# Shaping a nanobody to a DUF2442 domain protein

The site on this DUF2442 domain-containing protein from Bacillota is largely polar, with acidic and basic side chains and exposed loop backbone among a few aromatic rings and prolines. Polar groups are already well served by water, so a binder must replace the hydrogen bonds it displaces while finding enough surface to pack against.

Target sequence: MEGRPITKVEPMENGMLQVTFDTGNFVTVDMKPRFTGFRFGALQHSDIWNSADTDGSFVHWYKSGCPAPVAELAYDEIMKMTLGKSY

Starting nanobody (VHH): QVQLVESGGGLVQAEGSLRLSCLVSGDIFLHNGHGWYRQAPGKQREFVARIGQNGRANYADSVRGRFTISKDNSKKTLYLQMGSLQPEDTAVYYCRLDPSRGYWGQGTQVTVSS

Folding the sequences together gives this model.
Amino acid sequence: MEGRPITKVEPMENGMLQVTFDTGNFVTVDMKPRFTGFRFGALQHSDIWNSADTDGSFVHWYKSGCPAPVAELAYDEIMKMTLGKSY
Amino acid sequence: QVQLVESGGGLVQAEGSLRLSCLVSGDIFLHNGHGWYRQAPGKQREFVARIGQNGRANYADSVRGRFTISKDNSKKTLYLQMGSLQPEDTAVYYCRLDPSRGYWGQGTQVTVSS
């Protein structure tokens, strides 16, 4: 099993998500285009957006009062988004 | 491996306060969120509060404004400051790595008398 490639996540203004890796490098992902879909639509609410957290492999967001994440973003998805590939 | 040990429970009068602690053994404390849950007799375990790796807190509506979750990364310790306690807060309180990875503490009993 790989280690925990994600060490820190920071929700920023304008739907920008900064994700720091175990190498010390980071990427910034523009999540705004995804707010119109059902998967990430809840992130339009600032209290949910600002709840971003990580378990080392995923980024999770939570609705107030709910124990289960309302949205998740996997490491592999972050990498695809940041590599700028149209795939 | 990871262990979570709760402490600080006890008997307290209504409107009183308690501070619960959860010591987490293991390196994962710094890279994960943490939460408190509780279970009253005959009920399912319910969410109380969560604090993210970034320090942002999330509370169940029933405790918002009365409870405060916090952590001390240097001590690998999670805290729950409980104020304005009511008999309905009587439960066994558990700490947990959130989101769940199956790691729970054994629990600490909180009993609030009227």

All complexes described here are computed models, and the binding outcomes are predictions drawn from them, with nothing measured. Residues are numbered sequentially along each chain, without an antibody numbering scheme.

In the starting design, which is the first lead, CDR1 rests Ile28 against target Arg4, and CDR3 sets Pro99 against target Asp55 and His60. CDR2 supplies hydrogen bonds, mostly to the target's backbone, while framework residues Tyr37 and Phe47 cover target Pro67.

## The CDR loops around target Asn50 to Asp55

The first variant has histidine in place of both Gly33 in CDR1 and Arg56 in CDR2. The modelled interface deteriorates, and the start remains the current lead. There, the Gly33 backbone hydrogen-bonds to target Asp53, while Arg56 lies against target Asn50 and bonds to its backbone. The variant cannot be placed reliably on the target. A ring may crowd the space around glycine, but the two changes cannot be judged separately.

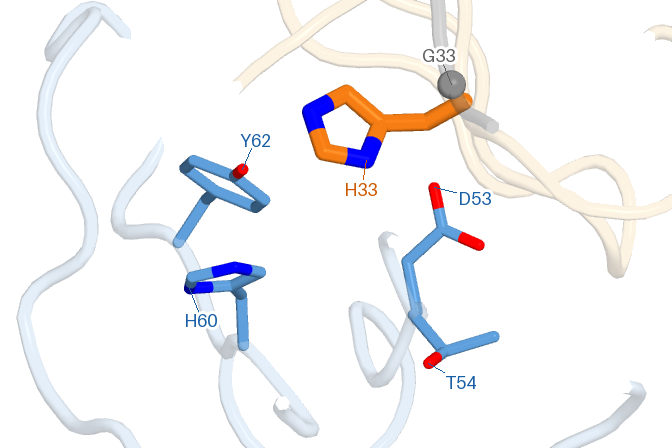
Histidine in place of binder Gly33 near target Asp53, Thr54, His60 and Tyr62, with the old side chain gray, the new one orange and the target's residues blue. Each close-up shows one of several predicted models, with close polar atoms joined by dashes; only those that persist from model to model count as bonds in the text.

Serine in place of His31 in CDR1, lysine in place of Tyr59 in CDR2 and leucine in place of Asp98 in CDR3 are together predicted to weaken binding, and none is kept. The original residues only graze the target, and the variant has no dependable pose, so the contacts do not explain the loss.

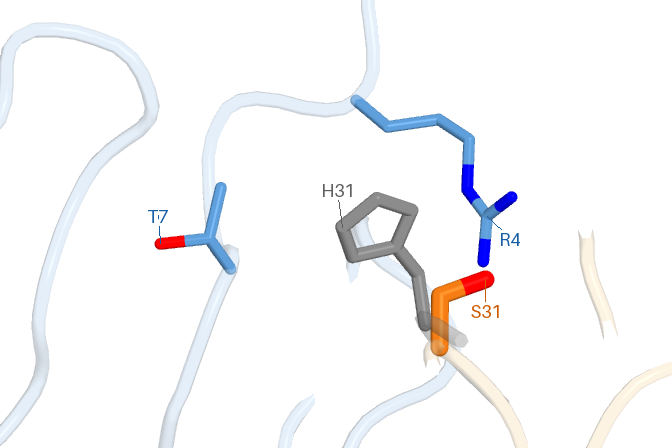
Serine in place of binder His31, beside target Arg4 and Thr7.

With asparagine alone in place of Asp98, the modelled interface improves, and this variant becomes the current lead. Aspartate brushes target Asp53 and Tyr62, and asparagine sits just as lightly by target Asp55 and Tyr62. Elsewhere, binder Pro99 gains packing against target Pro69, and binder Asn58 loses its hydrogen bond to target Ser64. A plausible reading is that the amide removes a negative charge near an acidic patch while preserving size and polarity.

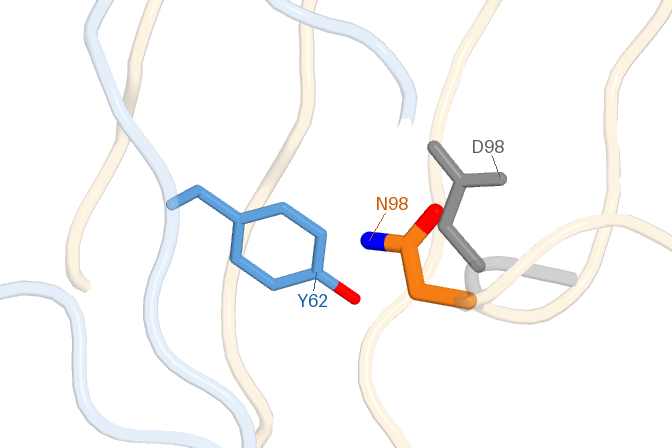
Asparagine in place of binder Asp98, near target Tyr62.

In CDR2, threonine in place of Asn54 is paired with aspartate in place of Arg56. Predicted binding weakens greatly, so the current lead stands. Asn54 only skims target Val9 and Ala52, whereas Arg56 bonds to the backbone of target Asn50. No trustworthy pose emerges for the variant. Aspartate cannot donate that hydrogen bond and might be repelled by target Asp47, although the threonine could also contribute.

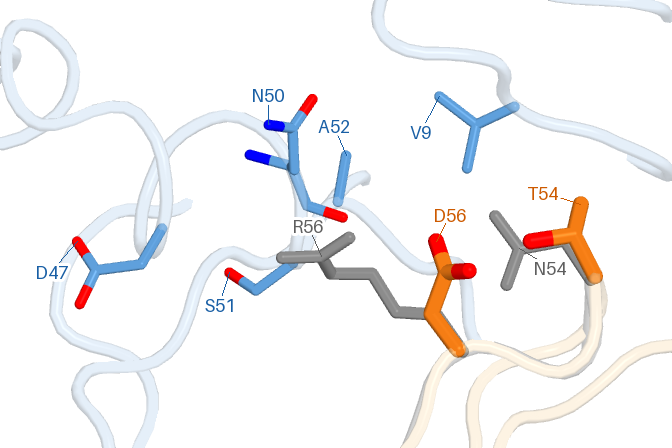
Aspartate in place of binder Arg56 and threonine in place of Asn54, laid onto the earlier design's pose near target Val9, Asp47, Asn50, Ser51 and Ala52.

## CDR3 and the target strands

Arginine in place of Ser100 in CDR3 is predicted to weaken binding, and the variant is set aside. Serine has no stable contact, while arginine lies against target Phe58 and His60 and forms a salt bridge with target Glu72. However, binder Pro99 loses its packing on target Asp55 and His60, and binder Arg101 comes close to the similarly charged target Arg4. These costs to the neighbours appear to outweigh the new contacts.

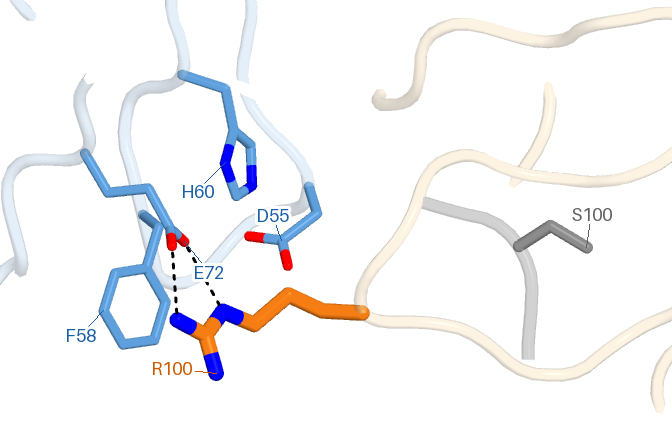
Arginine in place of binder Ser100, with the old binder laid onto the new pose, near target Asp55, Phe58, His60 and Glu72.

One position earlier, serine goes in place of Pro99. The modelled interface deteriorates, leaving the current lead as it is. Proline fits against target Asp55, His60 and Pro69, and the serine variant finds no reliable position. With the loop's present sequence, the ring probably supplies useful packing and stiffness.

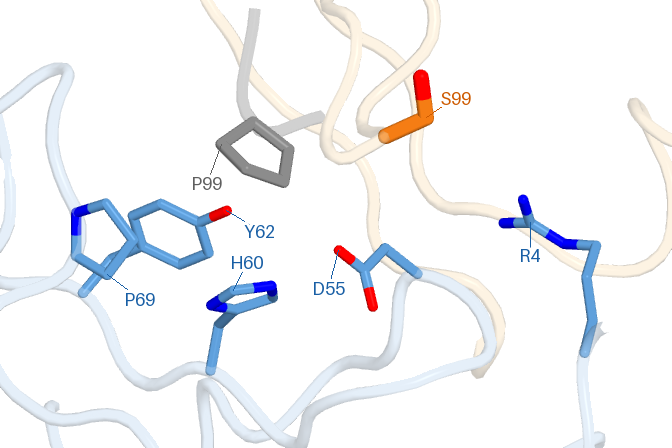
Serine in place of binder Pro99, laid onto the earlier design's pose among target Arg4, Asp55, His60, Tyr62 and Pro69.

Leucine in place of Ile28 in CDR1, combined with histidine in place of Asn98 in CDR3, makes the modelled interface deteriorate sharply. Both are dropped. Ile28 rests on target Arg4, and Asn98 lightly touches target Asp55 and Tyr62. The variant's placement is too uncertain to show whether the altered branching or the larger ring is responsible.

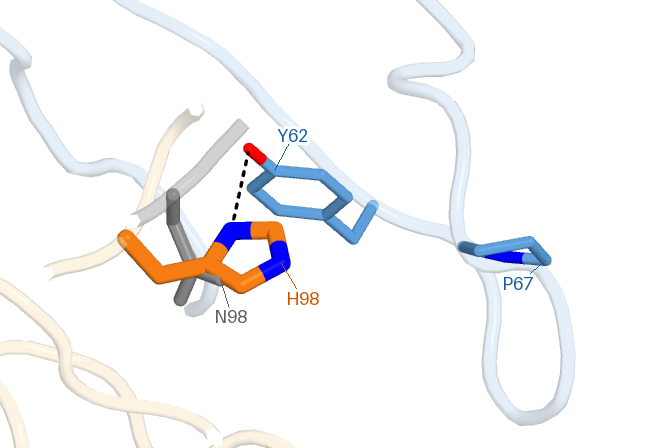
Histidine in place of binder Asn98, near target Tyr62 and Pro67.

## The target helix and the Asp55 loop

The next variant spans all three loops, with tyrosine in place of both His31 and Arg56, threonine in place of Pro99 and arginine in place of Ser100. It is predicted to strengthen binding greatly and becomes the current lead.

Where Arg56 bonds to the backbone of target Asn50, Tyr56 bonds to that of target Asp47 and lays its ring along the target's helical Asp47, Asn50 and Ser51. Position 31 goes from grazing target Thr54 to bonding with target Arg4 through its own backbone. Thr99 gives up proline's packing, while Arg100 packs against target Asp55 and Phe58 and forms salt bridges with target Asp55 and Glu72. Binder Gln53 and Tyr59 gain bonds to the target backbone at Val9 and Gly65 respectively, and binder Asn32 stops packing on target Asp55. Replacing proline may let the loop accommodate Arg100, but no single change can take the credit.

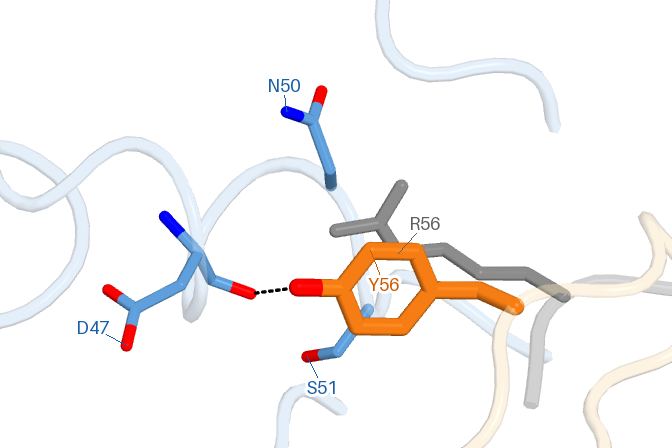
Tyrosine in place of binder Arg56, beside target Asp47, Asn50 and Ser51.

Serine in place of Thr99 leaves predicted binding essentially unchanged, and the current lead keeps threonine. Threonine brushes target Arg4 and Asp55, serine only the latter, and binder Arg100 loses its packing on that aspartate. Threonine's extra methyl group seems to matter little.

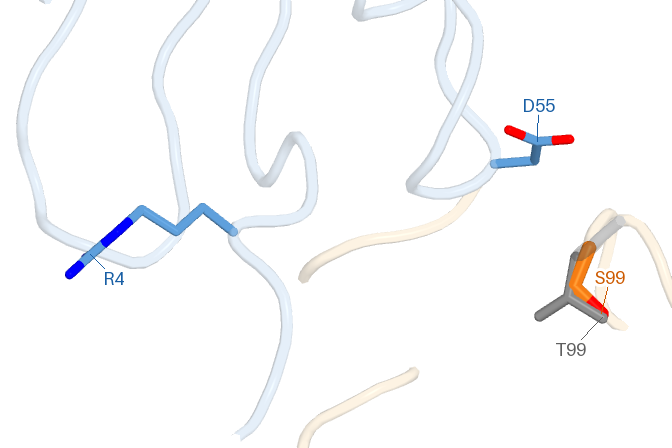
Serine in place of binder Thr99, near target Arg4 and Asp55.

## CDR1 and the target's N-terminus

When phenylalanine in place of Asn32 accompanies serine in place of Thr99, the modelled interface improves, and both pass into the current lead. Asn32 hydrogen-bonds to target Arg4, whereas Phe32 packs against target Arg4 and Asp55. Ser99 stays in only faint contact. Binder Tyr31 trades its backbone bond to target Arg4 for packing, and the backbones of binder Arg100 and Arg101 gain bonds to target Asp55 and Glu2 respectively. Bonds from binder Gly33 to target Asp53 and from binder Gln53 to target Val9 disappear. Since the serine alone is neutral, the ring probably drives the gain, perhaps by offering a flat face to the target's arginine.

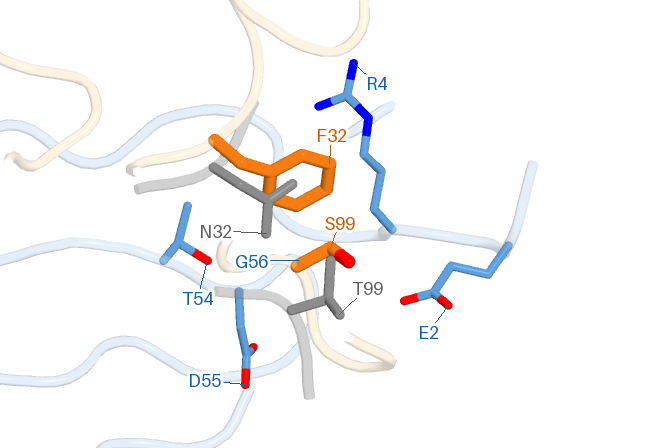
Phenylalanine in place of binder Asn32 and serine in place of Thr99, near target Glu2, Arg4, Thr54, Asp55 and Gly56.

CDR1 then takes threonine in place of Ile28, aspartate in place of Tyr31 and tyrosine in place of Phe32. Binding is predicted to strengthen, making this the current lead. Thr28 rests on target Met1 as isoleucine does. Asp31 keeps the packing against target Arg4 and adds a salt bridge and a backbone hydrogen bond to it, while Tyr32 extends the ring's contacts to target Met1. Binder Tyr56 loses its packing on target Asp47. Charge pairing and broader ring contact are both plausible causes, though neither is isolated.

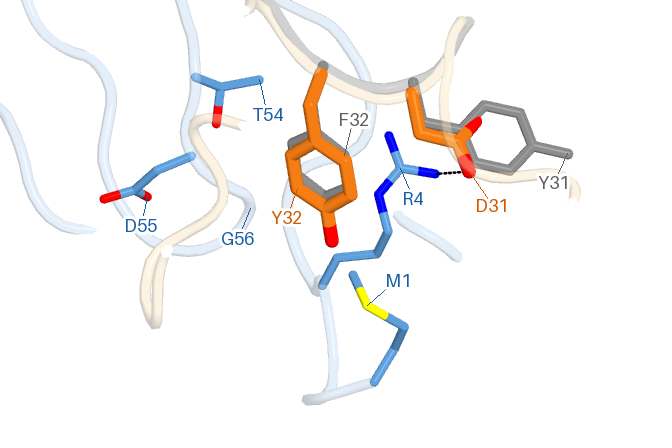
Tyrosine in place of binder Phe32 and aspartate in place of Tyr31, near target Met1, Arg4, Thr54, Asp55 and Gly56.

Another variant combines serine in place of Tyr32, arginine in place of Tyr59, and phenylalanine in place of both Leu97 and Tyr103 in CDR3. The modelled interface deteriorates severely, and the current lead is retained. Ser32 bonds to the backbone of target Thr54 but lacks the ring's packing. Binder Asp31 loses its salt bridge and packing with target Arg4, and binder Arg100 its backbone bond to target Asp55. Tyr103 packs on target Met1 and bonds to target Glu2, whereas Phe103, without the hydroxyl, merely brushes the methionine. Arg59 preserves the backbone bond to target Gly65, and position 97 stays peripheral. Contacts gained in CDR2 apparently cannot offset the losses around the target's N-terminus.

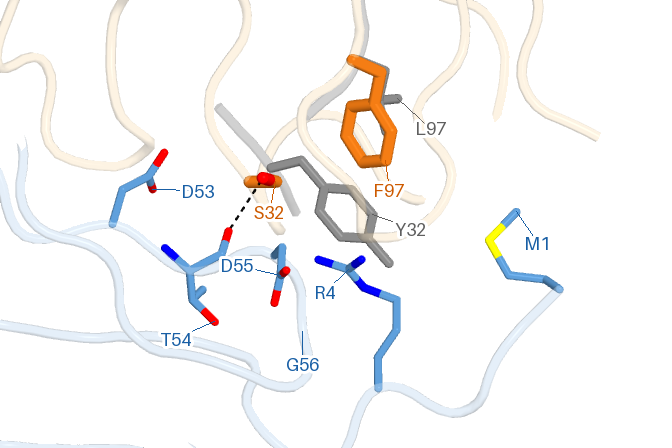
Serine in place of binder Tyr32 and phenylalanine in place of Leu97, near target Met1, Arg4 and Asp53 to Gly56.

## The loops across target Arg4, Asp53 and Asp55

Lysine in place of Tyr32, glutamine in place of Arg50, phenylalanine in place of Tyr56 and asparagine in place of Arg100 are predicted to weaken binding greatly. None is carried forward. Lys32 replaces ring packing with a positive charge beside target Arg4, and binder Asp31 loses its hold on that residue. Arg50 packs on target Tyr62 and bonds to the backbone of target Cys66 and Pro67, all of which the shorter glutamine scarcely reaches. Phe56 still lies on the helix but has no hydroxyl to bond to target Asp47. Asn100 gives up arginine's contacts with target Asp55 and Phe58 and only grazes target Glu2 and Arg4. Binder Asn58 gains contacts along target Ser64 to Cys66, but any of the losses could outweigh them.

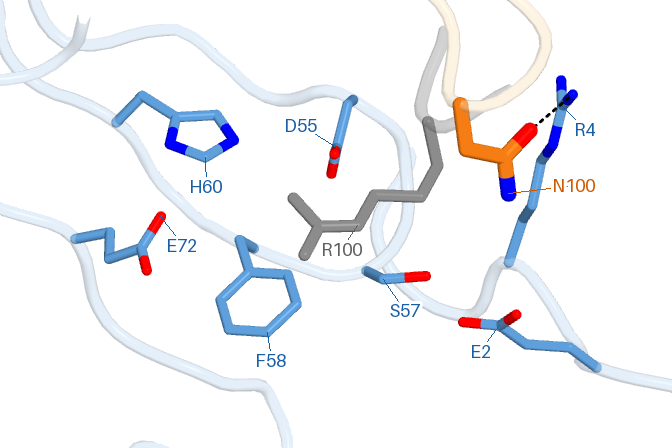
Asparagine in place of binder Arg100, near target Glu2, Arg4, Asp55, Phe58, His60 and Glu72.

With threonine in place of Ser99 and proline in place of Arg100, the modelled interface deteriorates steeply, and the pair is discarded. Ser99 hydrogen-bonds to target Glu2 in the current lead, while Thr99 only skims target Asp55. Pro100 still packs on that aspartate but loses the salt bridge, the backbone bonds and the contact with target Phe58. Proline, which has neither a charge nor a backbone NH, is the likelier cause, since serine and threonine are interchangeable in an earlier lead.

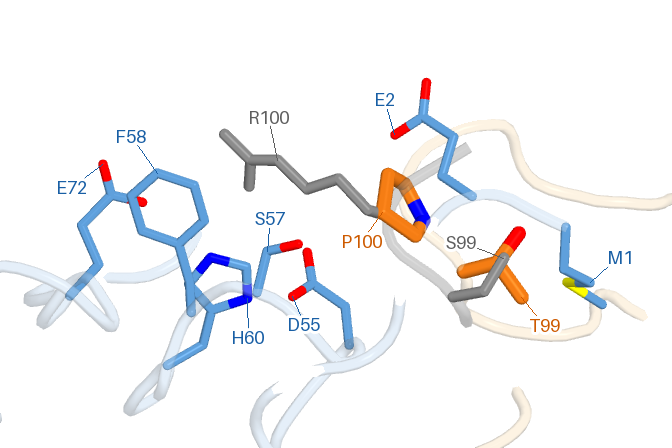
Proline in place of binder Arg100 and threonine in place of Ser99, near target Met1, Glu2, Asp55, Phe58, His60 and Glu72.

A further variant carries tyrosine in place of both Asp31 and Asn98, phenylalanine in place of Tyr32, and threonine in place of Gly52 in CDR2. Predicted binding weakens, and the current lead holds. Tyr31 packs against target Arg4 and Thr7 without aspartate's salt bridge, and Phe32 keeps target Arg4 and Asp55 but loses Met1. Thr52 adds packing on target Ser51 and Asp53, binder Gln53 regains its bond to target Val9, and Tyr98 touches as lightly as asparagine. The CDR1 losses offer the simplest explanation, as they partly reverse an earlier gain.

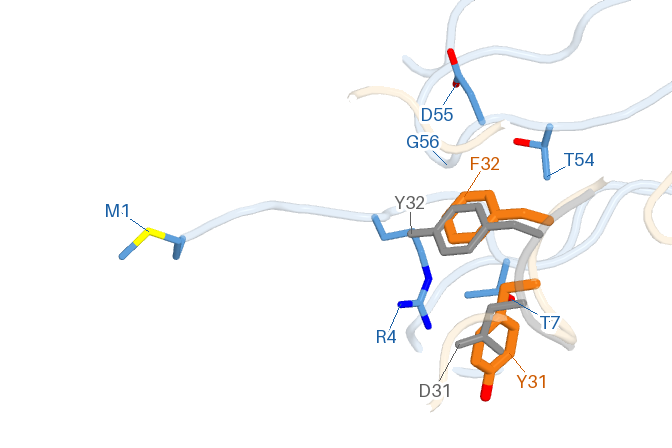
Phenylalanine in place of binder Tyr32 and tyrosine in place of Asp31, near target Met1, Arg4, Thr7 and Asp55.

On its own, threonine in place of Gly52 makes no appreciable difference to predicted binding, so glycine stays. A glancing contact with target Asp53 becomes packing on target Ser51 and Asp53, while binder Asp31 loses its backbone bond to target Arg4. This suggests that the preceding variant's loss depends on its other changes.

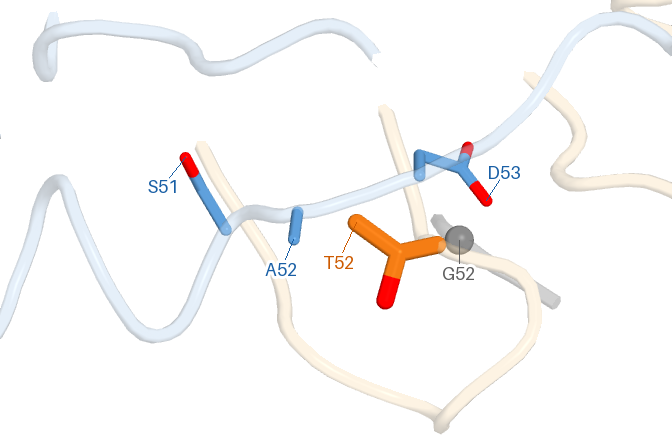
Threonine in place of binder Gly52, beside target Ser51, Ala52 and Asp53.

## The whole interface

The best design overall differs from the start by Thr28, Asp31, Tyr32, Tyr56, Asn98, Ser99 and Arg100. Its interface is modelled with confidence, and it is predicted to bind far more strongly than the starting nanobody.

Final sequence: QVQLVESGGGLVQAEGSLRLSCLVSGDTFLDYGHGWYRQAPGKQREFVARIGQNGYANYADSVRGRFTISKDNSKKTLYLQMGSLQPEDTAVYYCRLNSRRGYWGQGTQVTVSS

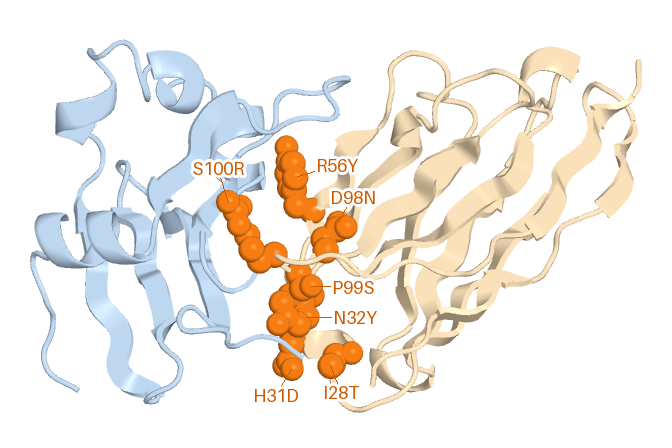
The whole final complex, with the target pale blue, the binder pale orange and the side chains that differ from the start as orange spheres.

At the target's N-terminus, the predictions favor an acidic side chain at binder position 31 to pair with target Arg4, beside an aromatic ring at 32, with tyrosine spanning target Met1, Arg4 and Asp55. Binder Tyr103 adds a ring for target Met1 and a hydroxyl for target Glu2. In CDR2, they favor tyrosine at 56 along the target helix and retain the long Arg50, which reaches the backbone of target Cys66 and Pro67. In CDR3, they favor neutral asparagine at 98 and arginine at 100 against target Asp55 and Phe58, accompanied by serine or threonine at 99.

Most of these preferences come from grouped changes and are best applied together. The predictions argue against a small or positive residue at binder position 32, an acid at 56 or 98, proline or asparagine at 100, and adding Arg100 alone beside Pro99.